Interviewer: The target is the molybdopterin synthase catalytic subunit from an Acidobacteriota bacterium: MPTQELARALKTPGDGALVVFEGIVRNHSGGRRTLYLDYQAYESMAVRKMREVGDWVREHYPIAAIGMIHRLGRLEIGETSVAILVTSAHRHAALEACHEAINRLKRLVPIWKKEYFEDGGVWAEGSTLGEEAKGFAAEPGRKFEAEIAGRAGIRELTD

The starting antibody Fv, numbered sequentially along each chain, is: VH: EVQLVQSGGGLVQPGRSLRLSCTASGFTNNAGINSWVRQAPGKGLEWVGFILDKTHGGTTEYAASVKGRFTISRDDSKSIAYLQMNSLKTEDTAVYYCTRAIGHSVYWGQGTLVTVSS VL: DVVMTQSPLSLPVTPGEPASISCRSSQSLSYGNGRNFLDWYLQKPGQSPQLLIYLASNRASGVPDRFSGSGSGTDFTLKISRVEAEDVGVYYCMQNTADSPPTFGPGTKVDIK

Folding the sequences together gives this model.
Amino acid sequence: MPTQELARALKTPGDGALVVFEGIVRNHSGGRRTLYLDYQAYESMAVRKMREVGDWVREHYPIAAIGMIHRLGRLEIGETSVAILVTSAHRHAALEACHEAINRLKRLVPIWKKEYFEDGGVWAEGSTLGEEAKGFAAEPGRKFEAEIAGRAGIRELTD
Amino acid sequence: EVQLVQSGGGLVQPGRSLRLSCTASGFTNNAGINSWVRQAPGKGLEWVGFILDKTHGGTTEYAASVKGRFTISRDDSKSIAYLQMNSLKTEDTAVYYCTRAIGHSVYWGQGTLVTVSS
Amino acid sequence: DVVMTQSPLSLPVTPGEPASISCRSSQSLSYGNGRNFLDWYLQKPGQSPQLLIYLASNRASGVPDRFSGSGSGTDFTLKISRVEAEDVGVYYCMQNTADSPPTFGPGTKVDIK
Repeated sequence: MPTQELARALKTPGDGALVVFEGIVRNHSGGRRTLYLDYQAYESMAVRKMREVGDWVREHYPIAAIGMIHRLGRLEIGETSVAILVTSAHRHAALEACHEAINRLKRLVPIWKKEYFEDGGVWAEGSTLGEEAKGFAAEPGRKFEAEIAGRAGIRELTD
Repeated sequence: EVQLVQSGGGLVQPGRSLRLSCTASGFTNNAGINSWVRQAPGKGLEWVGFILDKTHGGTTEYAASVKGRFTISRDDSKSIAYLQMNSLKTEDTAVYYCTRAIGHSVYWGQGTLVTVSS
Repeated sequence: DVVMTQSPLSLPVTPGEPASISCRSSQSLSYGNGRNFLDWYLQKPGQSPQLLIYLASNRASGVPDRFSGSGSGTDFTLKISRVEAEDVGVYYCMQNTADSPPTFGPGTKVDIK
């Protein structure tokens, strides 16, 4: 839901691409059936780290704007846990920036997932980011000083 | 039973170094943030710094009063967090608490007294 | 850094009566959508601190419902609806915003009259 609002806030007439990444709750993990997830965070630090990820990506990729939203609390199968939106003049920069942003978000932002299986809940031990994430060298890119980067954050959904 | 057990305090002279340890037991894994908080005798609480878990890059941050002198690390194979304190000053005299936090759960160690005095 | 203040600094109480502690911050702790990055801790005599309230109004696990937190922006309140003997100790508010290292208030000592 907030994805459409954020897309409207980020886009400008100079943009030729919008990339949207959504992380979605799967029905299994590690060979076990997932009943639901519970996301919790060190919320103030998560807000700061998401802002830092957005700023870093804007500084190193020639994009116009980036926004990030992460849901907290209980999520059901098929619900969106995280959304990352990137706008740019052209698709290549937007796709590359979005890929880097999600990898950095998962590695640097203190958000934890508790996975509930039939026999109880377990805090997921996150995997380290792959060699690909480590191997992406940021190149100097066009920088925007848009206020839109400050919209990255964590939201608790109301029902 | 989940607990944090601290060790390593004592009396040291200014300018010297000391390492505090915080051993975790009863946790299912090493997820979460380790922090250090100190309390000077008869005073309130002061945040010292933290280290994120390995999942989140092991990033550290420090209070301005200790930055450059103190180093936080963790050894997940032993379930231990460390506070290395270099160039100690008399104003570093305090009870030092380690914490572990994940989500809305926060666990505290028993505290370790560090006295920095000539 | 964000400066936190508390009032009163000392609060003598009679068991069974209500108690109220104020906390103020030098800048807003609100981060949109109603979130306020303000926690309350209790340090009982001879013990380590323990979390009572997080995000201004949520009770931590195991905390009795006689404890409640409220407030927003720069003004926050911790209330104990009926004080019990085990509630004595020092109560600290702590801000934990994205723009500042965590800082604690000076503490409010709650003690039996």

Where does it sit?

Designer: The heavy chain covers the target's Pro110, Trp112 and Trp123, while the light chain meets the helix carrying Glu43 through Arg51. All structures are computed, and the binding changes come from a model's rating of each interface, not from measurement. I call binder residues heavy or light; unlabelled ones are the target's.

Interviewer: The first trial pairs heavy His56Met with light Asn96Phe.

Designer: The calculation disfavors it. In CDR-H2, heavy His56 hydrogen-bonds to the backbone of Val109 and Ile111; in CDR-L3, light Asn96 bonds to Tyr42 and Ser44. The nonpolar replacements still pack but lose those side-chain bonds, a plausible cost.

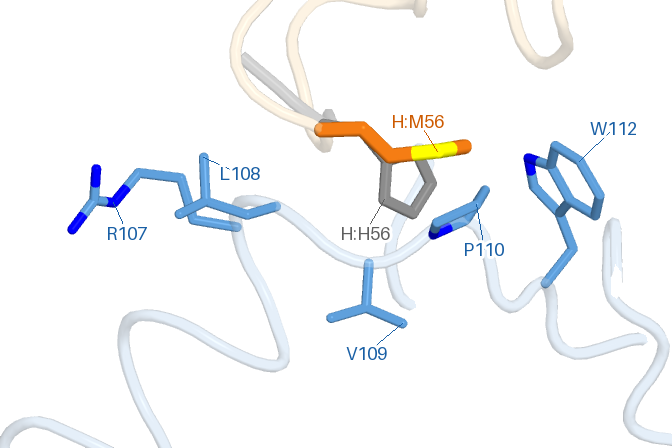
Heavy His56Met near Arg107 through Pro110 and Trp112, with the old side chain gray, the new orange and the target blue. The close-ups each come from a single predicted structure, whose polar contacts are dashed; a bond that most other predictions lack is treated as absent in the text.

Interviewer: What about heavy Leu52Arg with light Phe37Leu?

Designer: It is far inferior by the score, with no reliable pose. Heavy Leu52 originally rests on Pro110, and light Phe37 on Glu43 and Ser44. Putting a charge into a nonpolar contact may be the problem.

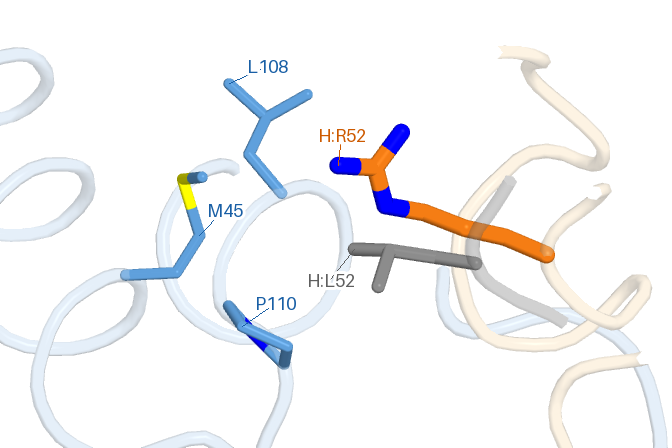
Heavy Leu52Arg beside Met45, Leu108 and Pro110.

Interviewer: And light Phe37Ile, Thr97Ile and Pro102Ile?

Designer: The model rates it about level. None of the isoleucines holds a steady contact, so the phenylalanine's packing seems dispensable here.

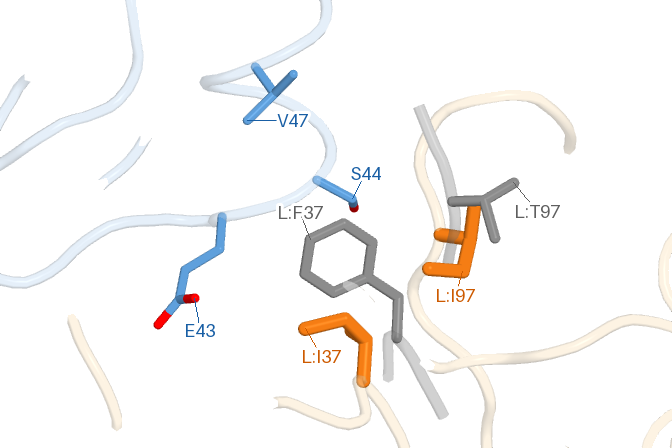
Light Phe37Ile and Thr97Ile near Glu43, Ser44 and Val47.

Interviewer: Next, heavy Asn29Gln and Asp53Glu?

Designer: Predicted affinity is essentially unchanged. Heavy Gln29 loses the asparagine's bond to the Trp123 backbone, while heavy Glu53 keeps the aspartate's bond to Trp112 and adds packing there.

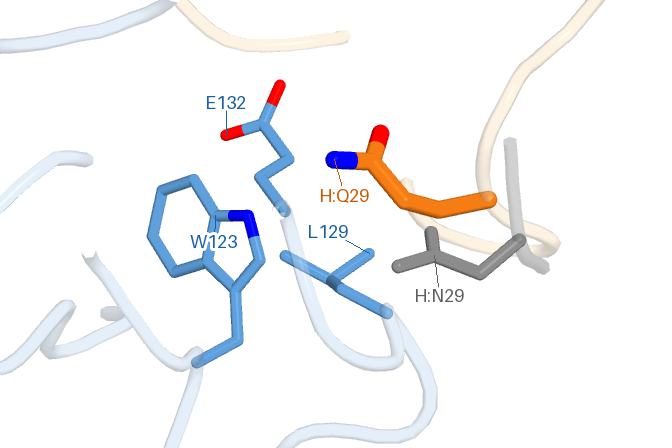
Heavy Asn29Gln with Trp123, Leu129 and Glu132.

Interviewer: How about light Phe37Leu, Leu55Arg and Ala98Tyr?

Designer: The calculation has no clear preference. Light Arg55 pairs with Glu43, and light Tyr98 spreads over Tyr42, Ser44, Met45 and Arg48. However, salt bridges to Arg48 and Arg51 disappear, perhaps cancelling the gains.

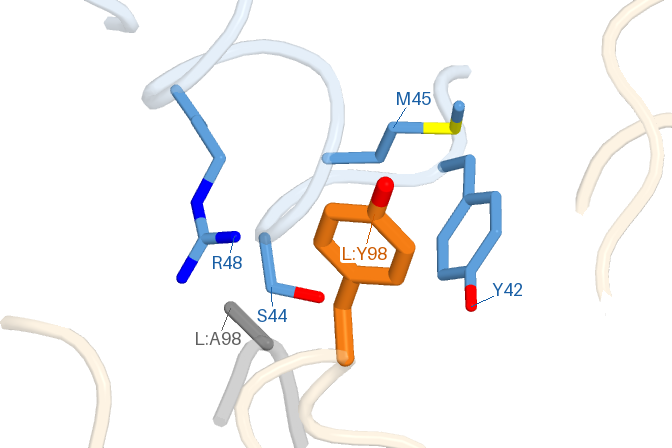
Light Ala98Tyr among Tyr42, Ser44, Met45 and Arg48.

Interviewer: Take heavy Asn30Asp and Thr55Ile with light Ala98Gly.

Designer: It scores about the same. Heavy Asp30 has no stable contact, and heavy Ile55 lacks the hydroxyl that bonded to the Gly126 backbone. Light Gly98 trades packing for a backbone bond to Arg48.

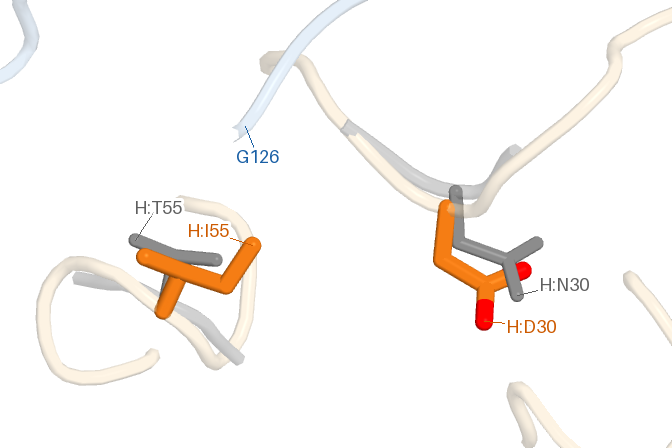
Heavy Thr55Ile and Asn30Asp, shown with Gly126.

Interviewer: What of heavy His56Tyr with light Ala98Gln?

Designer: This is less likely to bind, by the model, and no dependable pose emerges. Tyrosine, like methionine, may fail to reproduce the histidine's backbone bonding, though neither replacement appears alone.

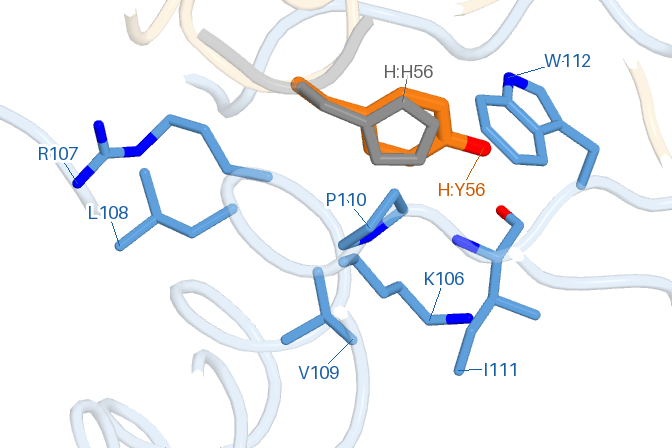
Heavy His56Tyr overlaid on the earlier pose, beside Lys106 through Trp112.

Interviewer: Then heavy Asp53Leu, Ile102Arg and Gly103Ile?

Designer: They are computed to be strongly unfavorable, leaving the pose uncertain. Leucine cannot keep the hydrogen bond to Trp112, arginine puts charge where CDR-H3 lay against Trp112 and Trp123, and isoleucine adds bulk nearby. Any could contribute. The starting design remains the running best.

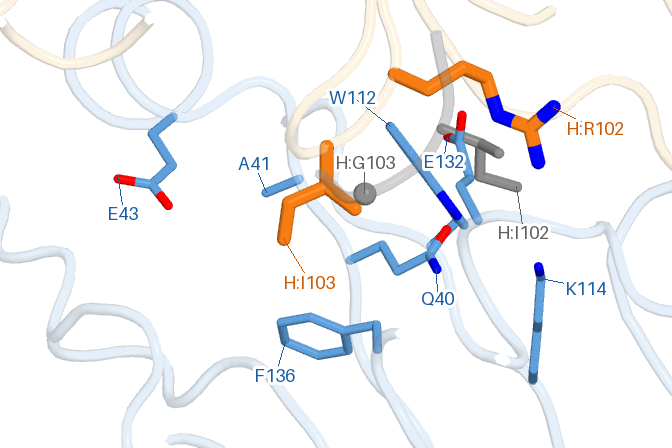
Heavy Gly103Ile and Ile102Arg near Gln40, Ala41, Glu43 and Trp112.

Interviewer: And heavy Gly57Ala with light Ser100Gly?

Designer: The calculation favors this pair, making it the running best. The contacts offer little explanation: heavy Ala57 loses the glycine's backbone bond to Arg107, and light position 100 has no steady contact either way. The pose shifts, bringing light Ala98 onto Ser44 and Met45.

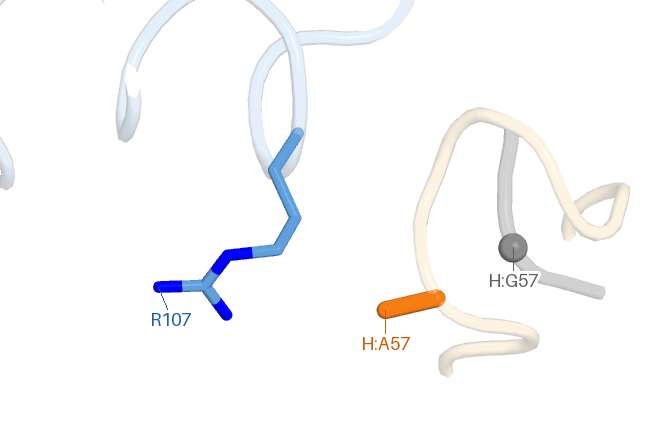
Heavy Gly57Ala beside Arg107.

Interviewer: From there, heavy Ala57Trp and light Gly100Trp?

Designer: No real change in affinity is expected. Heavy Trp57 leans on Arg107 and light Trp100 only grazes Tyr42, while light Ala98 loses its new packing. The bulk is tolerated but not kept.

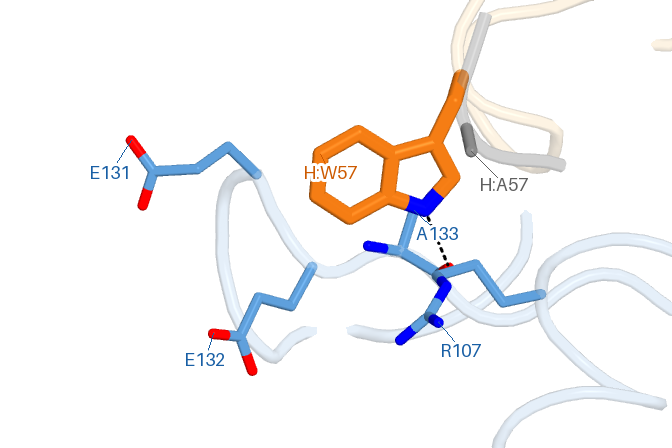
Heavy Ala57Trp with Arg107, Glu131, Glu132 and Ala133.

Interviewer: What about heavy Asn30His and light Arg35Tyr?

Designer: This is superior by the score, and both carry forward. In CDR-L1, light Tyr35 gives up the arginine's salt bridge to Glu43 but packs against Glu43 and Phe144. Heavy His30 loses a backbone bond to Glu125, while heavy Phe27 and Thr28 reach Glu132. Either the ring's packing or the shifted pose could be responsible.

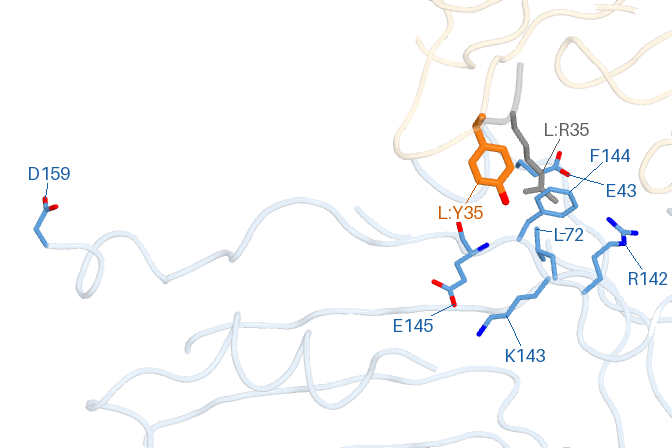
Light Arg35Tyr near Glu43, Leu72 and Phe144.

Interviewer: Next, heavy Ala31Leu and Ile102Phe with light Ala98Pro?

Designer: Together they are expected to enhance affinity, and they join the running best. Heavy Leu31 packs on Trp112, Trp123 and Glu125, where alanine made only glancing contacts. Heavy Phe102 also meets both tryptophans, whereas the isoleucine had drifted toward Leu129. Light Pro98 moves from Ser44 and Met45 to Val47, Arg48 and Arg51. Fuller nonpolar coverage plausibly outweighs the lost bonds to Glu132.

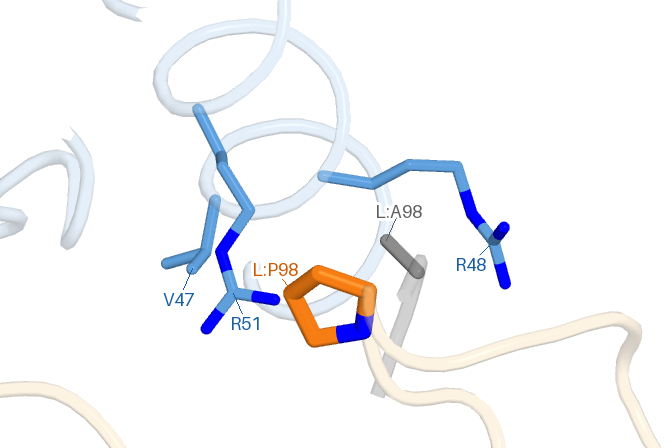
Light Ala98Pro against Val47, Arg48 and Arg51.

Interviewer: How about heavy Phe102Ile with light Asn96His and Pro98Ala?

Designer: That combination is computed to be unfavorable. Heavy Ile102 still reaches both tryptophans, but light Ala98 retains only Arg48. Light His96 bonds to Ser44 while losing the asparagine's bonds to Tyr42 and Arg48, suggesting a weaker hold on the helix.

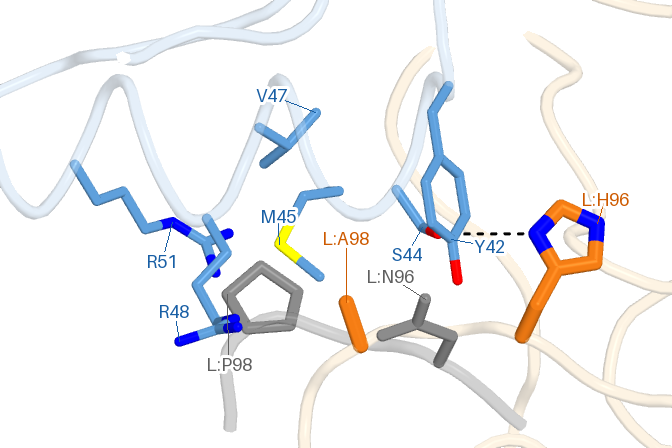
Light Asn96His and Pro98Ala near Tyr42, Ser44, Val47, Arg48 and Arg51.

Interviewer: And heavy Thr55Leu and Ala101Ile with light Asn33Tyr?

Designer: The model finds it more likely to bind, so it becomes the running best. Light Asn33 reached only Glu147; tyrosine's broad ring adds Pro2, Ile69 and Ala149, and light Tyr35 gains Glu147 and Ile148. Heavy position 55 stays peripheral and heavy 101 stays on Tyr42. The wider CDR-L1 footprint is the likeliest reason, though it is not isolated.

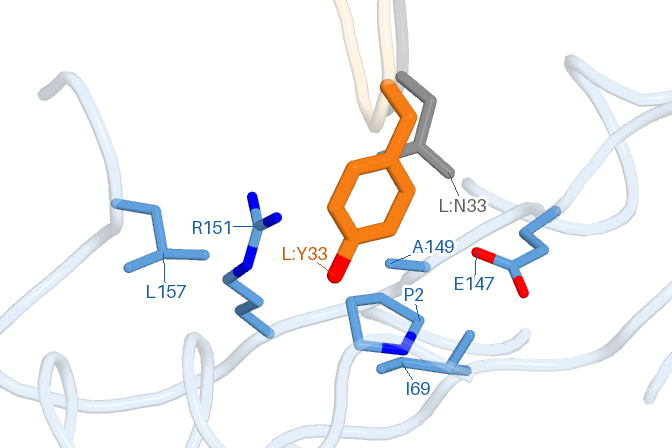
Light Asn33Tyr with Pro2, Ile69, Glu147 and Ala149.

Interviewer: What of light Gly32Lys and Asp39Glu?

Designer: The score barely moves, and neither is kept. Light Lys32 merely brushes Leu157. The longer light Glu39 reaches Tyr42 with a hydrogen bond, but heavy His56 loses its bond to Ile111, possibly offsetting that.

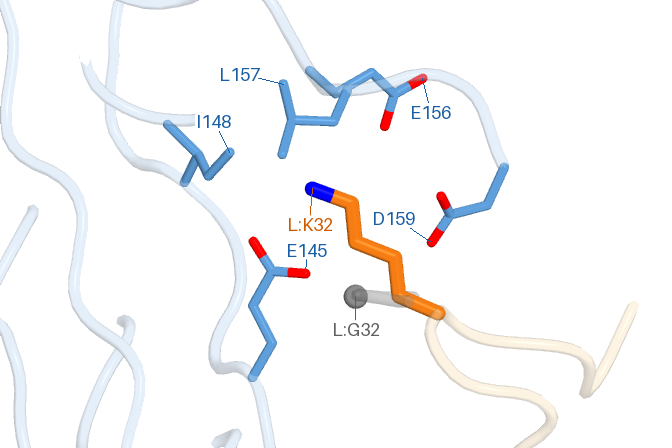
Light Gly32Lys near Glu156, Leu157 and Asp159.

Interviewer: Then heavy Ile33Val, Ala57Gln and Phe102Met?

Designer: These are expected to reduce affinity. The shorter heavy Val33 keeps Trp112 and gains Tyr42 but loses Met45 and Pro110. Heavy Gln57 packs on Arg107, and heavy Met102 still meets both tryptophans, though without a ring. Thinner hydrophobic packing may explain the decline.

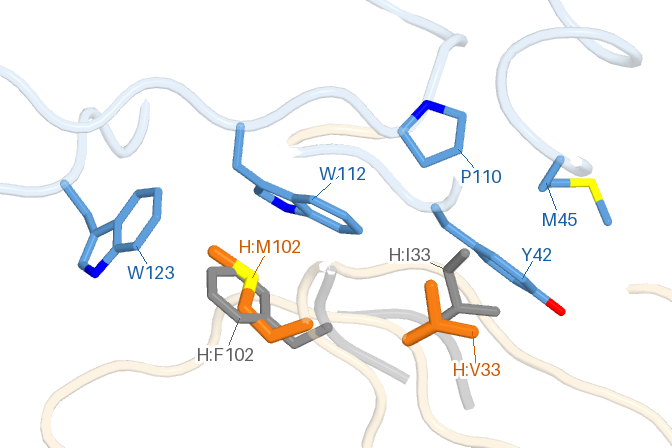
Heavy Ile33Val and Phe102Met among Tyr42, Met45, Pro110, Trp112 and Trp123.

Interviewer: Which design is best overall?

Designer: The one carrying heavy Asn30His, Ala31Leu, Thr55Leu, Gly57Ala, Ala101Ile and Ile102Phe, with light Asn33Tyr, Arg35Tyr, Ala98Pro and Ser100Gly. It is far superior to the start by the score, with a confidently predicted interface.

Its sequence is: VH: EVQLVQSGGGLVQPGRSLRLSCTASGFTNHLGINSWVRQAPGKGLEWVGFILDKLHAGTTEYAASVKGRFTISRDDSKSIAYLQMNSLKTEDTAVYYCTRIFGHSVYWGQGTLVTVSS VL: DVVMTQSPLSLPVTPGEPASISCRSSQSLSYGYGYNFLDWYLQKPGQSPQLLIYLASNRASGVPDRFSGSGSGTDFTLKISRVEAEDVGVYYCMQNTPDGPPTFGPGTKVDIK

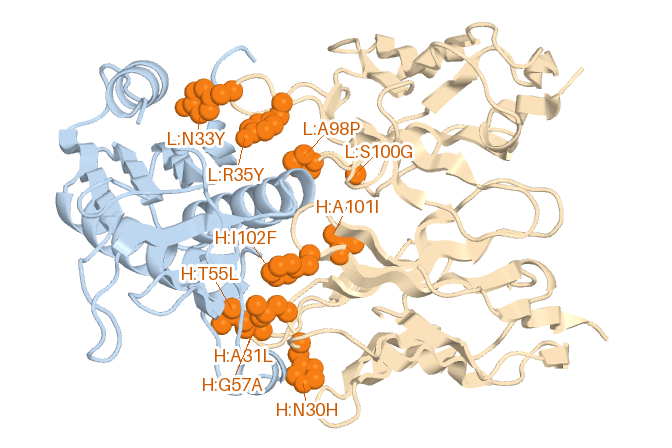
The final complex, with the target pale blue, the binder pale orange and changed side chains as orange spheres.

Interviewer: What does this target want from a binder?

Designer: The predictions favor substantial nonpolar side chains over Met45, Pro110, Trp112 and Trp123, supplied by heavy Leu31, Ile33, Phe50, Leu52 and Phe102. They favor precise polar partners too: heavy His56 for the Val109 and Ile111 backbone, heavy Asp53 or a glutamate for Trp112, and light Asn96 for Tyr42, Ser44 and Arg48. Light Pro98 suits the helix face, and tyrosines at light 33 and 35 extend the interface to the strand around Glu147.

Since replacements come in groups, individual credit is uncertain. Still, the predictions argue against arginine at heavy 52 or 102, shrinking the hydrophobic cluster, and replacing heavy His56 or light Asn96.